# Mutations in an antibody Fv modelled against a WGR domain-containing protein from Cyanophyceae

Target sequence: MGRIAYQFKLWKSAEWRRGERVYWCEVKQDLFGSWVVLRHWRGVKSGKWGMKETVCESYADAETLFEVVAKRREKRNYVRVEG

Starting Fv, numbered sequentially along each chain: VH: QVQLPESGPRLVKPSETLSLTCSVSGESIQKLSLAWTWIRQHPGKGLEWIGNIYGTGSTNYSPSLKTRLTISIDTSKNQFYLRLNSATAADTAVYYCARAIGFYSGGTPQAYVIDVWGQGTTVTVSS VL: DIVMTQSPLSLPVTPGEPASISCRSSQSLRLNEVNNSLDWYLQKPGQSPQLLIYLASNRASGVPDRFSGSGSGTYFTLKISRVEAEDVGVYYCMQSLGDLFTFGQGTKVEIK

Computed backbone of the complex, before any changes:
Amino acid sequence: MGRIAYQFKLWKSAEWRRGERVYWCEVKQDLFGSWVVLRHWRGVKSGKWGMKETVCESYADAETLFEVVAKRREKRNYVRVEG
Amino acid sequence: QVQLPESGPRLVKPSETLSLTCSVSGESIQKLSLAWTWIRQHPGKGLEWIGNIYGTGSTNYSPSLKTRLTISIDTSKNQFYLRLNSATAADTAVYYCARAIGFYSGGTPQAYVIDVWGQGTTVTVSS
Amino acid sequence: DIVMTQSPLSLPVTPGEPASISCRSSQSLRLNEVNNSLDWYLQKPGQSPQLLIYLASNRASGVPDRFSGSGSGTYFTLKISRVEAEDVGVYYCMQSLGDLFTFGQGTKVEIK
Repeated sequence: MGRIAYQFKLWKSAEWRRGERVYWCEVKQDLFGSWVVLRHWRGVKSGKWGMKETVCESYADAETLFEVVAKRREKRNYVRVEG
Repeated sequence: QVQLPESGPRLVKPSETLSLTCSVSGESIQKLSLAWTWIRQHPGKGLEWIGNIYGTGSTNYSPSLKTRLTISIDTSKNQFYLRLNSATAADTAVYYCARAIGFYSGGTPQAYVIDVWGQGTTVTVSS
Repeated sequence: DIVMTQSPLSLPVTPGEPASISCRSSQSLRLNEVNNSLDWYLQKPGQSPQLLIYLASNRASGVPDRFSGSGSGTYFTLKISRVEAEDVGVYYCMQSLGDLFTFGQGTKVEIK
């Protein structure tokens, strides 16, 4: 039994938009301290949304996935507006 | 730096609606992992939670205020709002908006931690 | 509804001496073997509340190591190993289980 170290300084996020669609991606730690990539998307007009949490083995793996997501948003004509 | 200034009328007449705005800067209110919170503090008393709104537009309200309470979000302005209908003198308080970080397990939040508070704004309900 | 009960409600202290505040919940706040849905806040005179301890035992950024939190389940303690004058104010515990937040009544800490 040990204390979980939450390294908030390493947590990061970004937002992309394409018309009325919004996409979020965050690198953060879950309740167990594991590094996760949390993705969230939403159609503003339709109100439909979804999310996906991916548990990563390390911060480096989470950062790698974050960058993959970022490149995919750009390829799909999203514009990065935050993060 | 995340900042959460509250704004709105400081004097509200009984039976009217108490309306406040929280303007969020340095952070998007659409982040799934965050809750946007209203809390109040009556003169000389402790903290009372009012309710939460999430980036999805979902809300959770204090049971004691639920029948009079609406919390809403405007993602284009990065603001969230408090409306409390049928105000009485008992609603006189300092009102805080705040950010809460969600801690997840299996894709659902299990706990929230309030890590950023606004300055607070005093609202008086009086004739 | 989860009821949060703090003790004592008023705590006069002498600078340099330890202080202890307890918080009891009507239901278990345990989330796993390590974490409980219990946080501590300090409201200094004339200020907004600020986070001290989160998930029962984790110090927030910038919080001095004289503050420590412990406990699990239904009983939690905030300790100040050596009280300083700047530690005066009202201390609140809060639970967030089930997305319905509840504060304790507050413990007013003041210099004797």

None of these antibodies was made or assayed, and all structures and binding effects are computed predictions.

## Light Leu31 to Ile

Light Leu31, in CDR-L1, rested against target Leu31. With Ile there, the variant ranked worse than the starting design, which remained the reference. Ile kept the contact, but light Asn35 lost its hydrogen bond to the target Leu31 backbone. Branching closer to the main chain may have disturbed the loop.

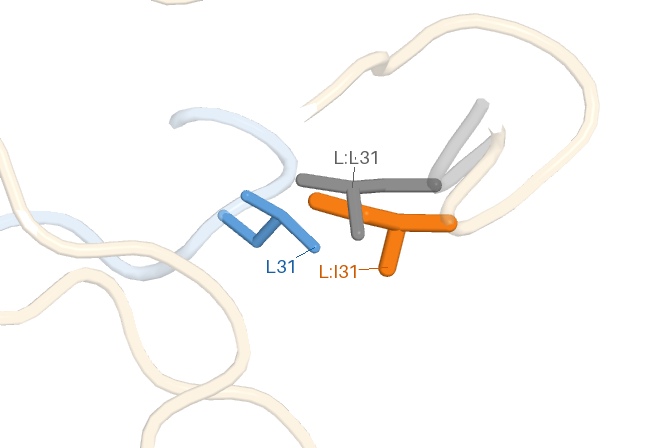
Light Leu31 to Ile beside target Leu31, with the old side chain gray, the new one orange and target residues blue. Each close-up shows one of several predicted models, with close polar atoms joined by dashes; only those that persist from model to model count as bonds in the text.

## Heavy Gln30 to Glu

Heavy Gln30, in CDR-H1, donated or accepted a hydrogen bond at target Arg17. The Glu variant was predicted to bind better and became the reference. Glu formed salt bridges with target Arg17 and Arg42 and lay against Trp49. Pairing with these arginines apparently outweighed repulsion from nearby target Glu15.

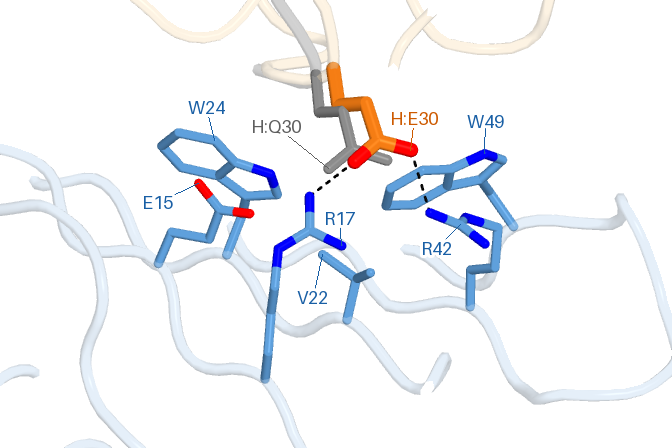
Heavy Gln30 to Glu among target Glu15, Arg17, Arg42 and Trp49.

## Heavy Lys31 to Arg

Heavy Lys31 made a hydrogen bond to target Ser13, a salt bridge to Glu26 and contact with Trp24. Substituting Arg ranked worse. The salt bridge survived, but the hydrogen bond and Trp24 contact did not, suggesting that the broader guanidinium group fitted less well despite its matching charge.

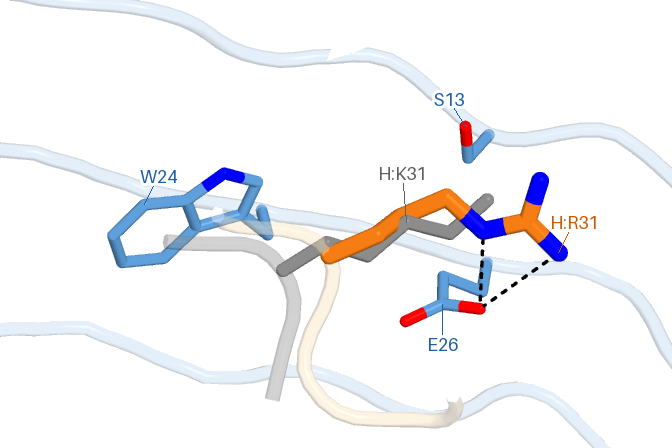
Heavy Lys31 to Arg with target Ser13, Trp24 and Glu26.

## Heavy Leu32 to Asp

Heavy Leu32 lay against target His40 and Trp49. The Asp variant was predicted to bind far worse and could not be placed reliably on the target. A short, charged side chain may have paid for shedding water without covering these rings.

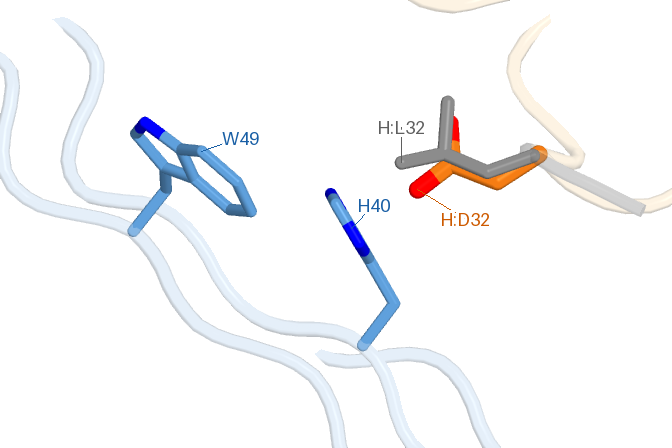
Heavy Leu32 to Asp near target His40 and Trp49.

## Heavy Phe103 to Val

In CDR-H3, heavy Phe103 sat against an aromatic patch formed by target Tyr6, Phe8 and Trp11. Val ranked worse than the reference. It touched only target Leu31, and light Asn35 lost its hydrogen bond to target Tyr6. Val was probably too small to span the patch.

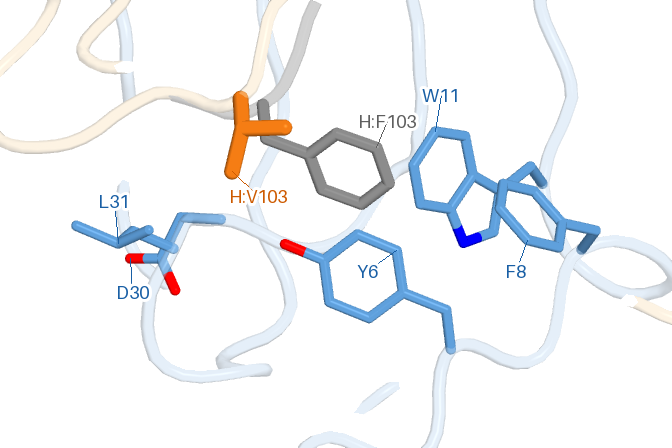
Heavy Phe103 to Val with target Tyr6, Phe8, Trp11 and Leu31.

## Heavy Leu32 to Gln

Heavy Leu32, still in contact with target His40 and Trp49, was next changed to Gln. This variant ranked better and was carried forward. Gln touched the same residues, so the contacts did not explain the gain. Longer than Asp and uncharged, it may have covered the rings while suiting a partly exposed site better than Leu.

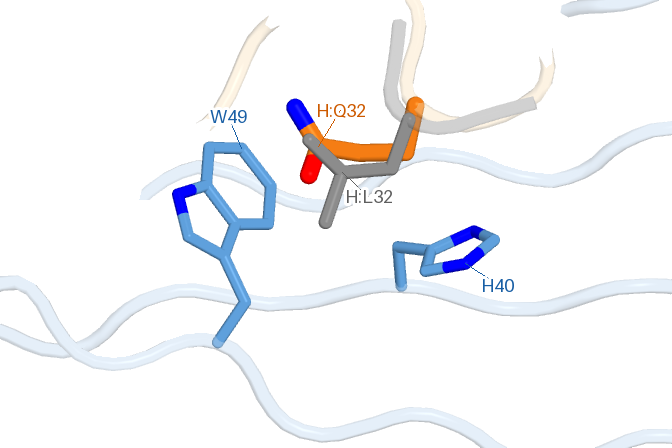
Heavy Leu32 to Gln beside target His40 and Trp49.

## Light Val34 to Ile

Light Val34, in CDR-L1, touched target Ile4. Changing it to Ile left predicted binding about the same, and Val was kept. The larger side chain found no new partner, and light Asn35 lost its hydrogen bond to target Tyr6 without an evident penalty.

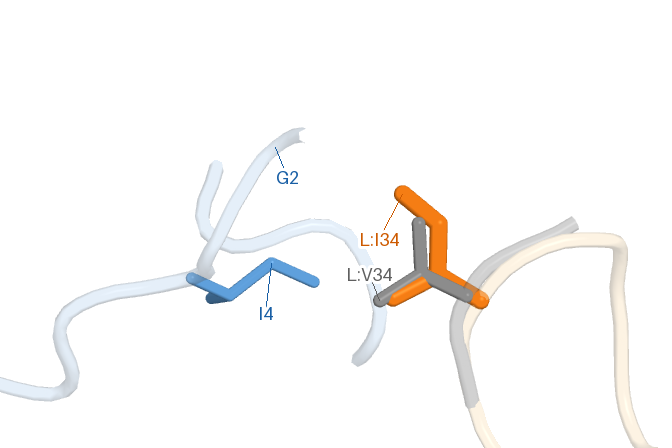
Light Val34 to Ile near target Gly2 and Ile4.

## Light Arg59 to Lys

Light Arg59, in CDR-L2, lay close to the similarly charged target Arg3. The Lys variant ranked level with the reference and was not adopted. Lys only grazed target Arg3 and remained positive, so the electrostatics probably changed little.

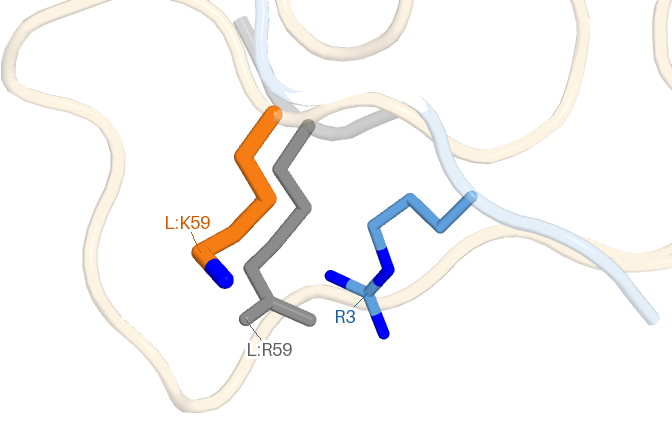
Light Arg59 to Lys near target Arg3.

## Heavy Ser33 to Arg

Heavy Ser33 formed a hydrogen bond with target Glu26. With Arg in its place, the Fv ranked far worse, and no dependable binding arrangement emerged. Although Arg could in principle pair with that glutamate, it probably lacked room and may have been repelled by target Lys28.

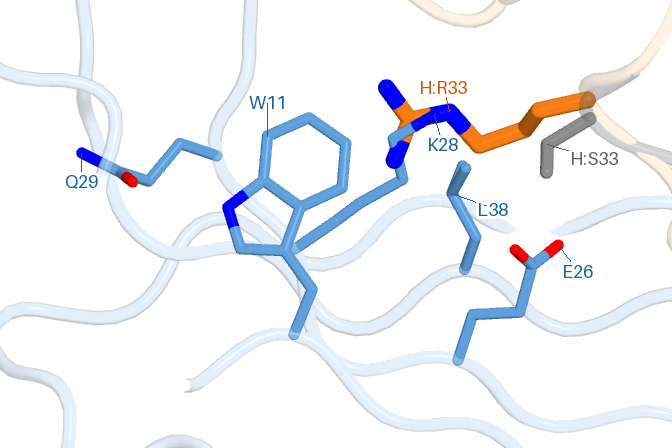
Heavy Ser33 to Arg, overlaid on the earlier design's pose, with target Trp11, Glu26, Lys28 and Leu38.

## Heavy Thr56 to Arg

Heavy Thr56, in CDR-H2, leaned on target Trp49. Predicted binding was worse with Arg. The new residue still met Trp49, but heavy Glu30 no longer did, and other contacts shifted in both chains. The long, charged side chain may have crowded its neighbors.

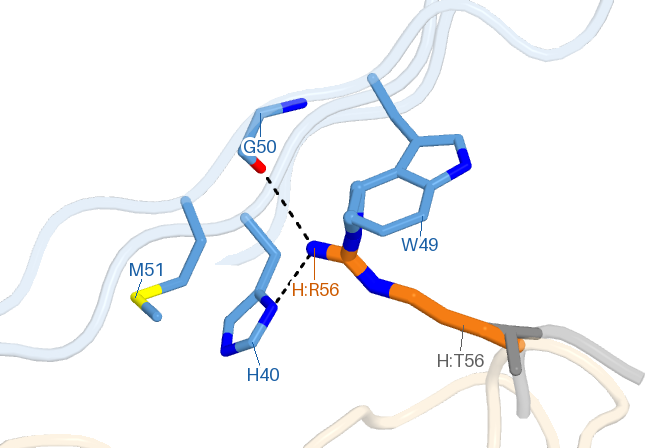
Heavy Thr56 to Arg with target His40, Trp49 and Met51.

## Heavy Ile101 to Tyr

Heavy Ile101, in CDR-H3, touched target Trp11 in the model of this reference. The Tyr variant ranked far worse. Tyr met target Phe8 instead, and light Asn58 lost contact with target Tyr6. The ring may have been too bulky here, although these modest shifts did not account for so large a drop.

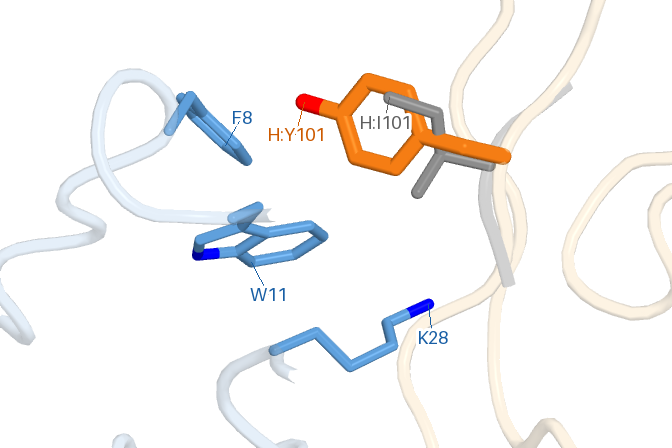
Heavy Ile101 to Tyr with target Phe8, Trp11 and Lys28.

## Heavy Ser105 to Gly

Heavy Ser105, also in CDR-H3, rested against target Leu31. The Gly variant was predicted to bind better and replaced the reference. Gly only brushed target Leu31 and Phe32, while light Asn32 gained a hydrogen bond to the target Leu31 backbone. Removing the side chain may have let the loops settle more closely around this part of the target.

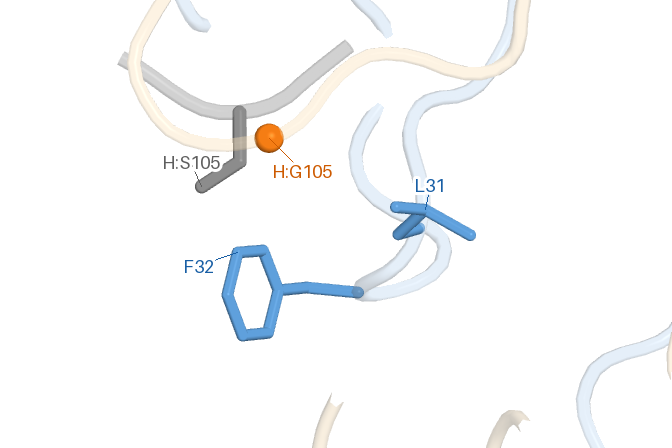
Heavy Ser105 to Gly beside target Leu31 and Phe32.

## Heavy Glu30 to Gln

Heavy Glu30, which formed salt bridges with target Arg17 and Arg42 and touched Trp49, was returned to Gln. The reversion ranked far worse. Gln made a hydrogen bond to target Arg17 and touched Val22, but the salt bridges and Trp49 contact were gone. Because the side chains are nearly identical in shape, negative charge was the likely advantage of Glu.

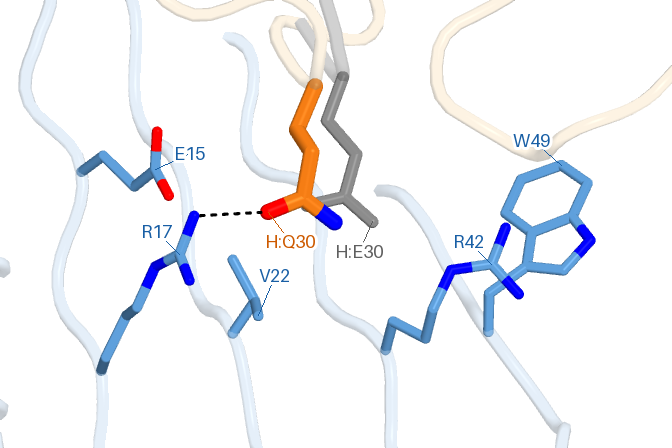
Heavy Glu30 to Gln among target Glu15, Arg17, Val22, Arg42 and Trp49.

## Heavy Gly102 to Glu

The backbone of heavy Gly102 formed a hydrogen bond with target Lys28. Introducing Glu gave a variant predicted to bind far worse. The backbone bond persisted, but the carboxylate gained no salt bridge, and heavy Glu30 and Lys31 lost some packing. CDR-H3 may need the compactness or backbone freedom of Gly here.

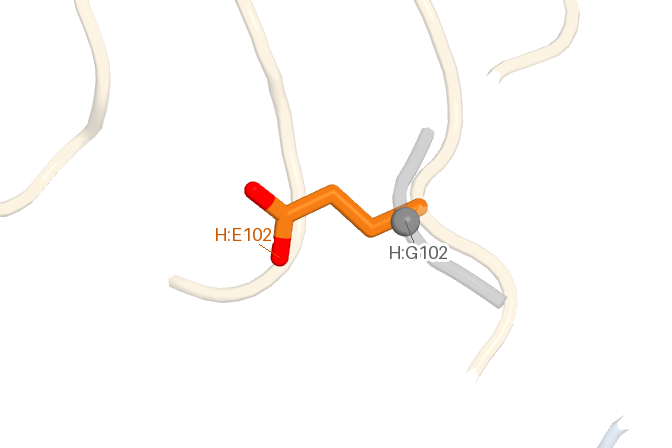
Heavy Gly102 to Glu, with no target residue near enough to be drawn.

## Heavy Thr56 to Asn

Heavy Thr56, still against target Trp49, was changed to Asn. The ranking hardly moved, and Thr stayed. Asn made only glancing contact with target Gly47 and Trp49. Together with the Arg variant, this suggested that close packing here mattered less than avoiding bulk or positive charge.

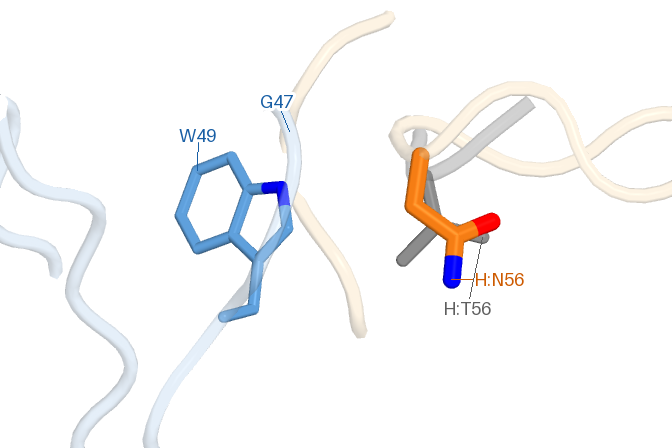
Heavy Thr56 to Asn near target Gly47 and Trp49.

## Heavy Tyr54 to Phe

Heavy Tyr54, in CDR-H2, had no persistent contact with the target. Phe was predicted to bind about equally well and was not retained. It too stayed clear of the target, so the hydroxyl appeared dispensable.

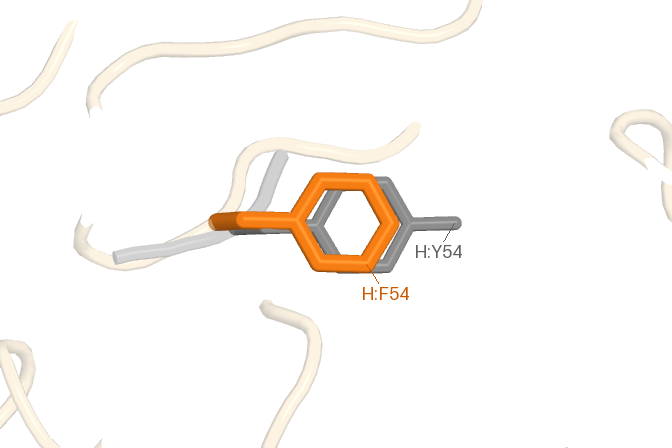
Heavy Tyr54 to Phe, with no target residue within drawing range.

## Heavy Gly26 to Leu

Heavy Gly26, in CDR-H1, only skimmed target Glu82. The Leu variant ranked about the same, leaving the reference unchanged. Its contact was equally marginal, and the added hydrophobic side chain apparently found nothing to cover.

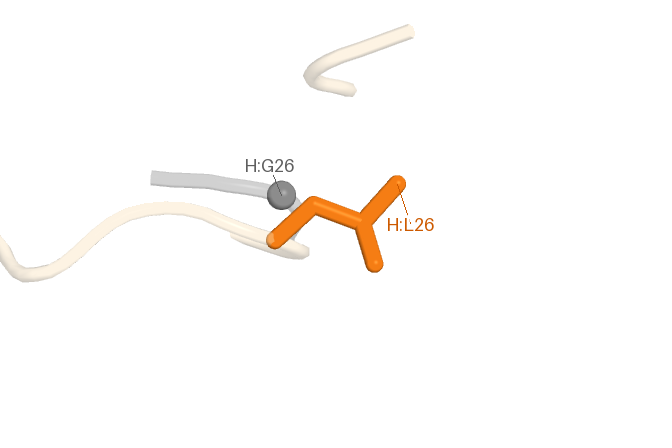
Heavy Gly26 to Leu, with no target residue close enough to show.

## Heavy Tyr104 to Arg

Heavy Tyr104, in CDR-H3, made a main-chain hydrogen bond with the target Leu31 backbone and lay against target Leu38. Arg ranked far worse. It kept those interactions, reached target Met51 and formed a salt bridge with Glu53. However, the heavy Gly107 backbone lost its hydrogen bond to target Glu53, and heavy Lys31 lost its salt bridge to target Glu26. The new ion pair seemed to come at the expense of existing interactions.

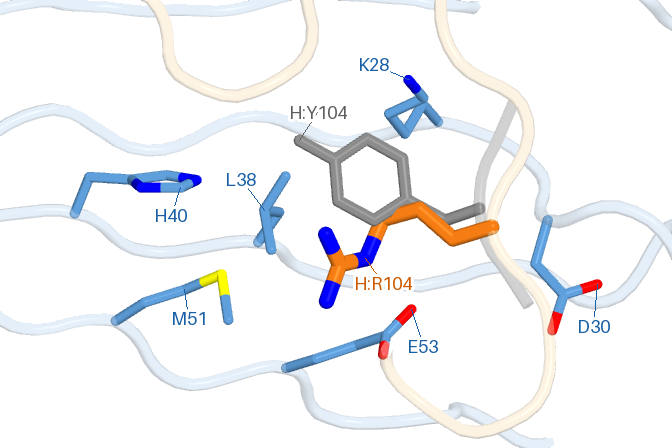
Heavy Tyr104 to Arg with target Lys28, Leu38, His40, Met51 and Glu53.

## The resulting Fv

The best design carried heavy Gln30 to Glu, Leu32 to Gln and Ser105 to Gly, with the light chain unchanged. It was predicted to bind far better than the starting Fv, and its interface was modelled with confidence.

Final sequence: VH: QVQLPESGPRLVKPSETLSLTCSVSGESIEKQSLAWTWIRQHPGKGLEWIGNIYGTGSTNYSPSLKTRLTISIDTSKNQFYLRLNSATAADTAVYYCARAIGFYGGGTPQAYVIDVWGQGTTVTVSS VL: DIVMTQSPLSLPVTPGEPASISCRSSQSLRLNEVNNSLDWYLQKPGQSPQLLIYLASNRASGVPDRFSGSGSGTYFTLKISRVEAEDVGVYYCMQSLGDLFTFGQGTKVEIK

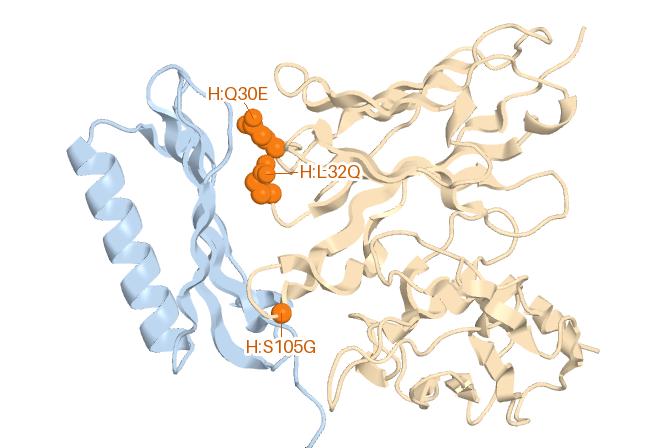
The final complex, with the target pale blue, the Fv pale orange and the mutated side chains as orange spheres.

## What the predictions favor against this target

In CDR-H1, the predictions favored a negative charge at heavy position 30, facing target Arg17 and Arg42. They preferred Lys at heavy 31 for target Ser13, Trp24 and Glu26, neutral Gln at heavy 32 against target His40 and Trp49, and a small hydrogen-bonding Ser at heavy 33 beside target Glu26.

In CDR-H3, they favored Ile at heavy 101, Gly at heavy 102 and 105, Phe at heavy 103 across target Tyr6, Phe8 and Trp11, and Tyr at heavy 104 against target Leu38. Around target Leu31, light Leu31 was preferred to Ile, and light Asn32 and Asn35 supplied modelled hydrogen bonds to the target backbone. The substitutions tried at heavy 26 and 54 and light 34 and 59 made little difference, as did Asn at heavy 56.

The predictions argued against Asp at heavy 32, added bulk at heavy 33, 101 or 102, a small aliphatic residue at heavy 103, and Arg at heavy 31, 56 or 104. Added charge was favored only where it met opposite charges while leaving the neighboring polar interactions intact.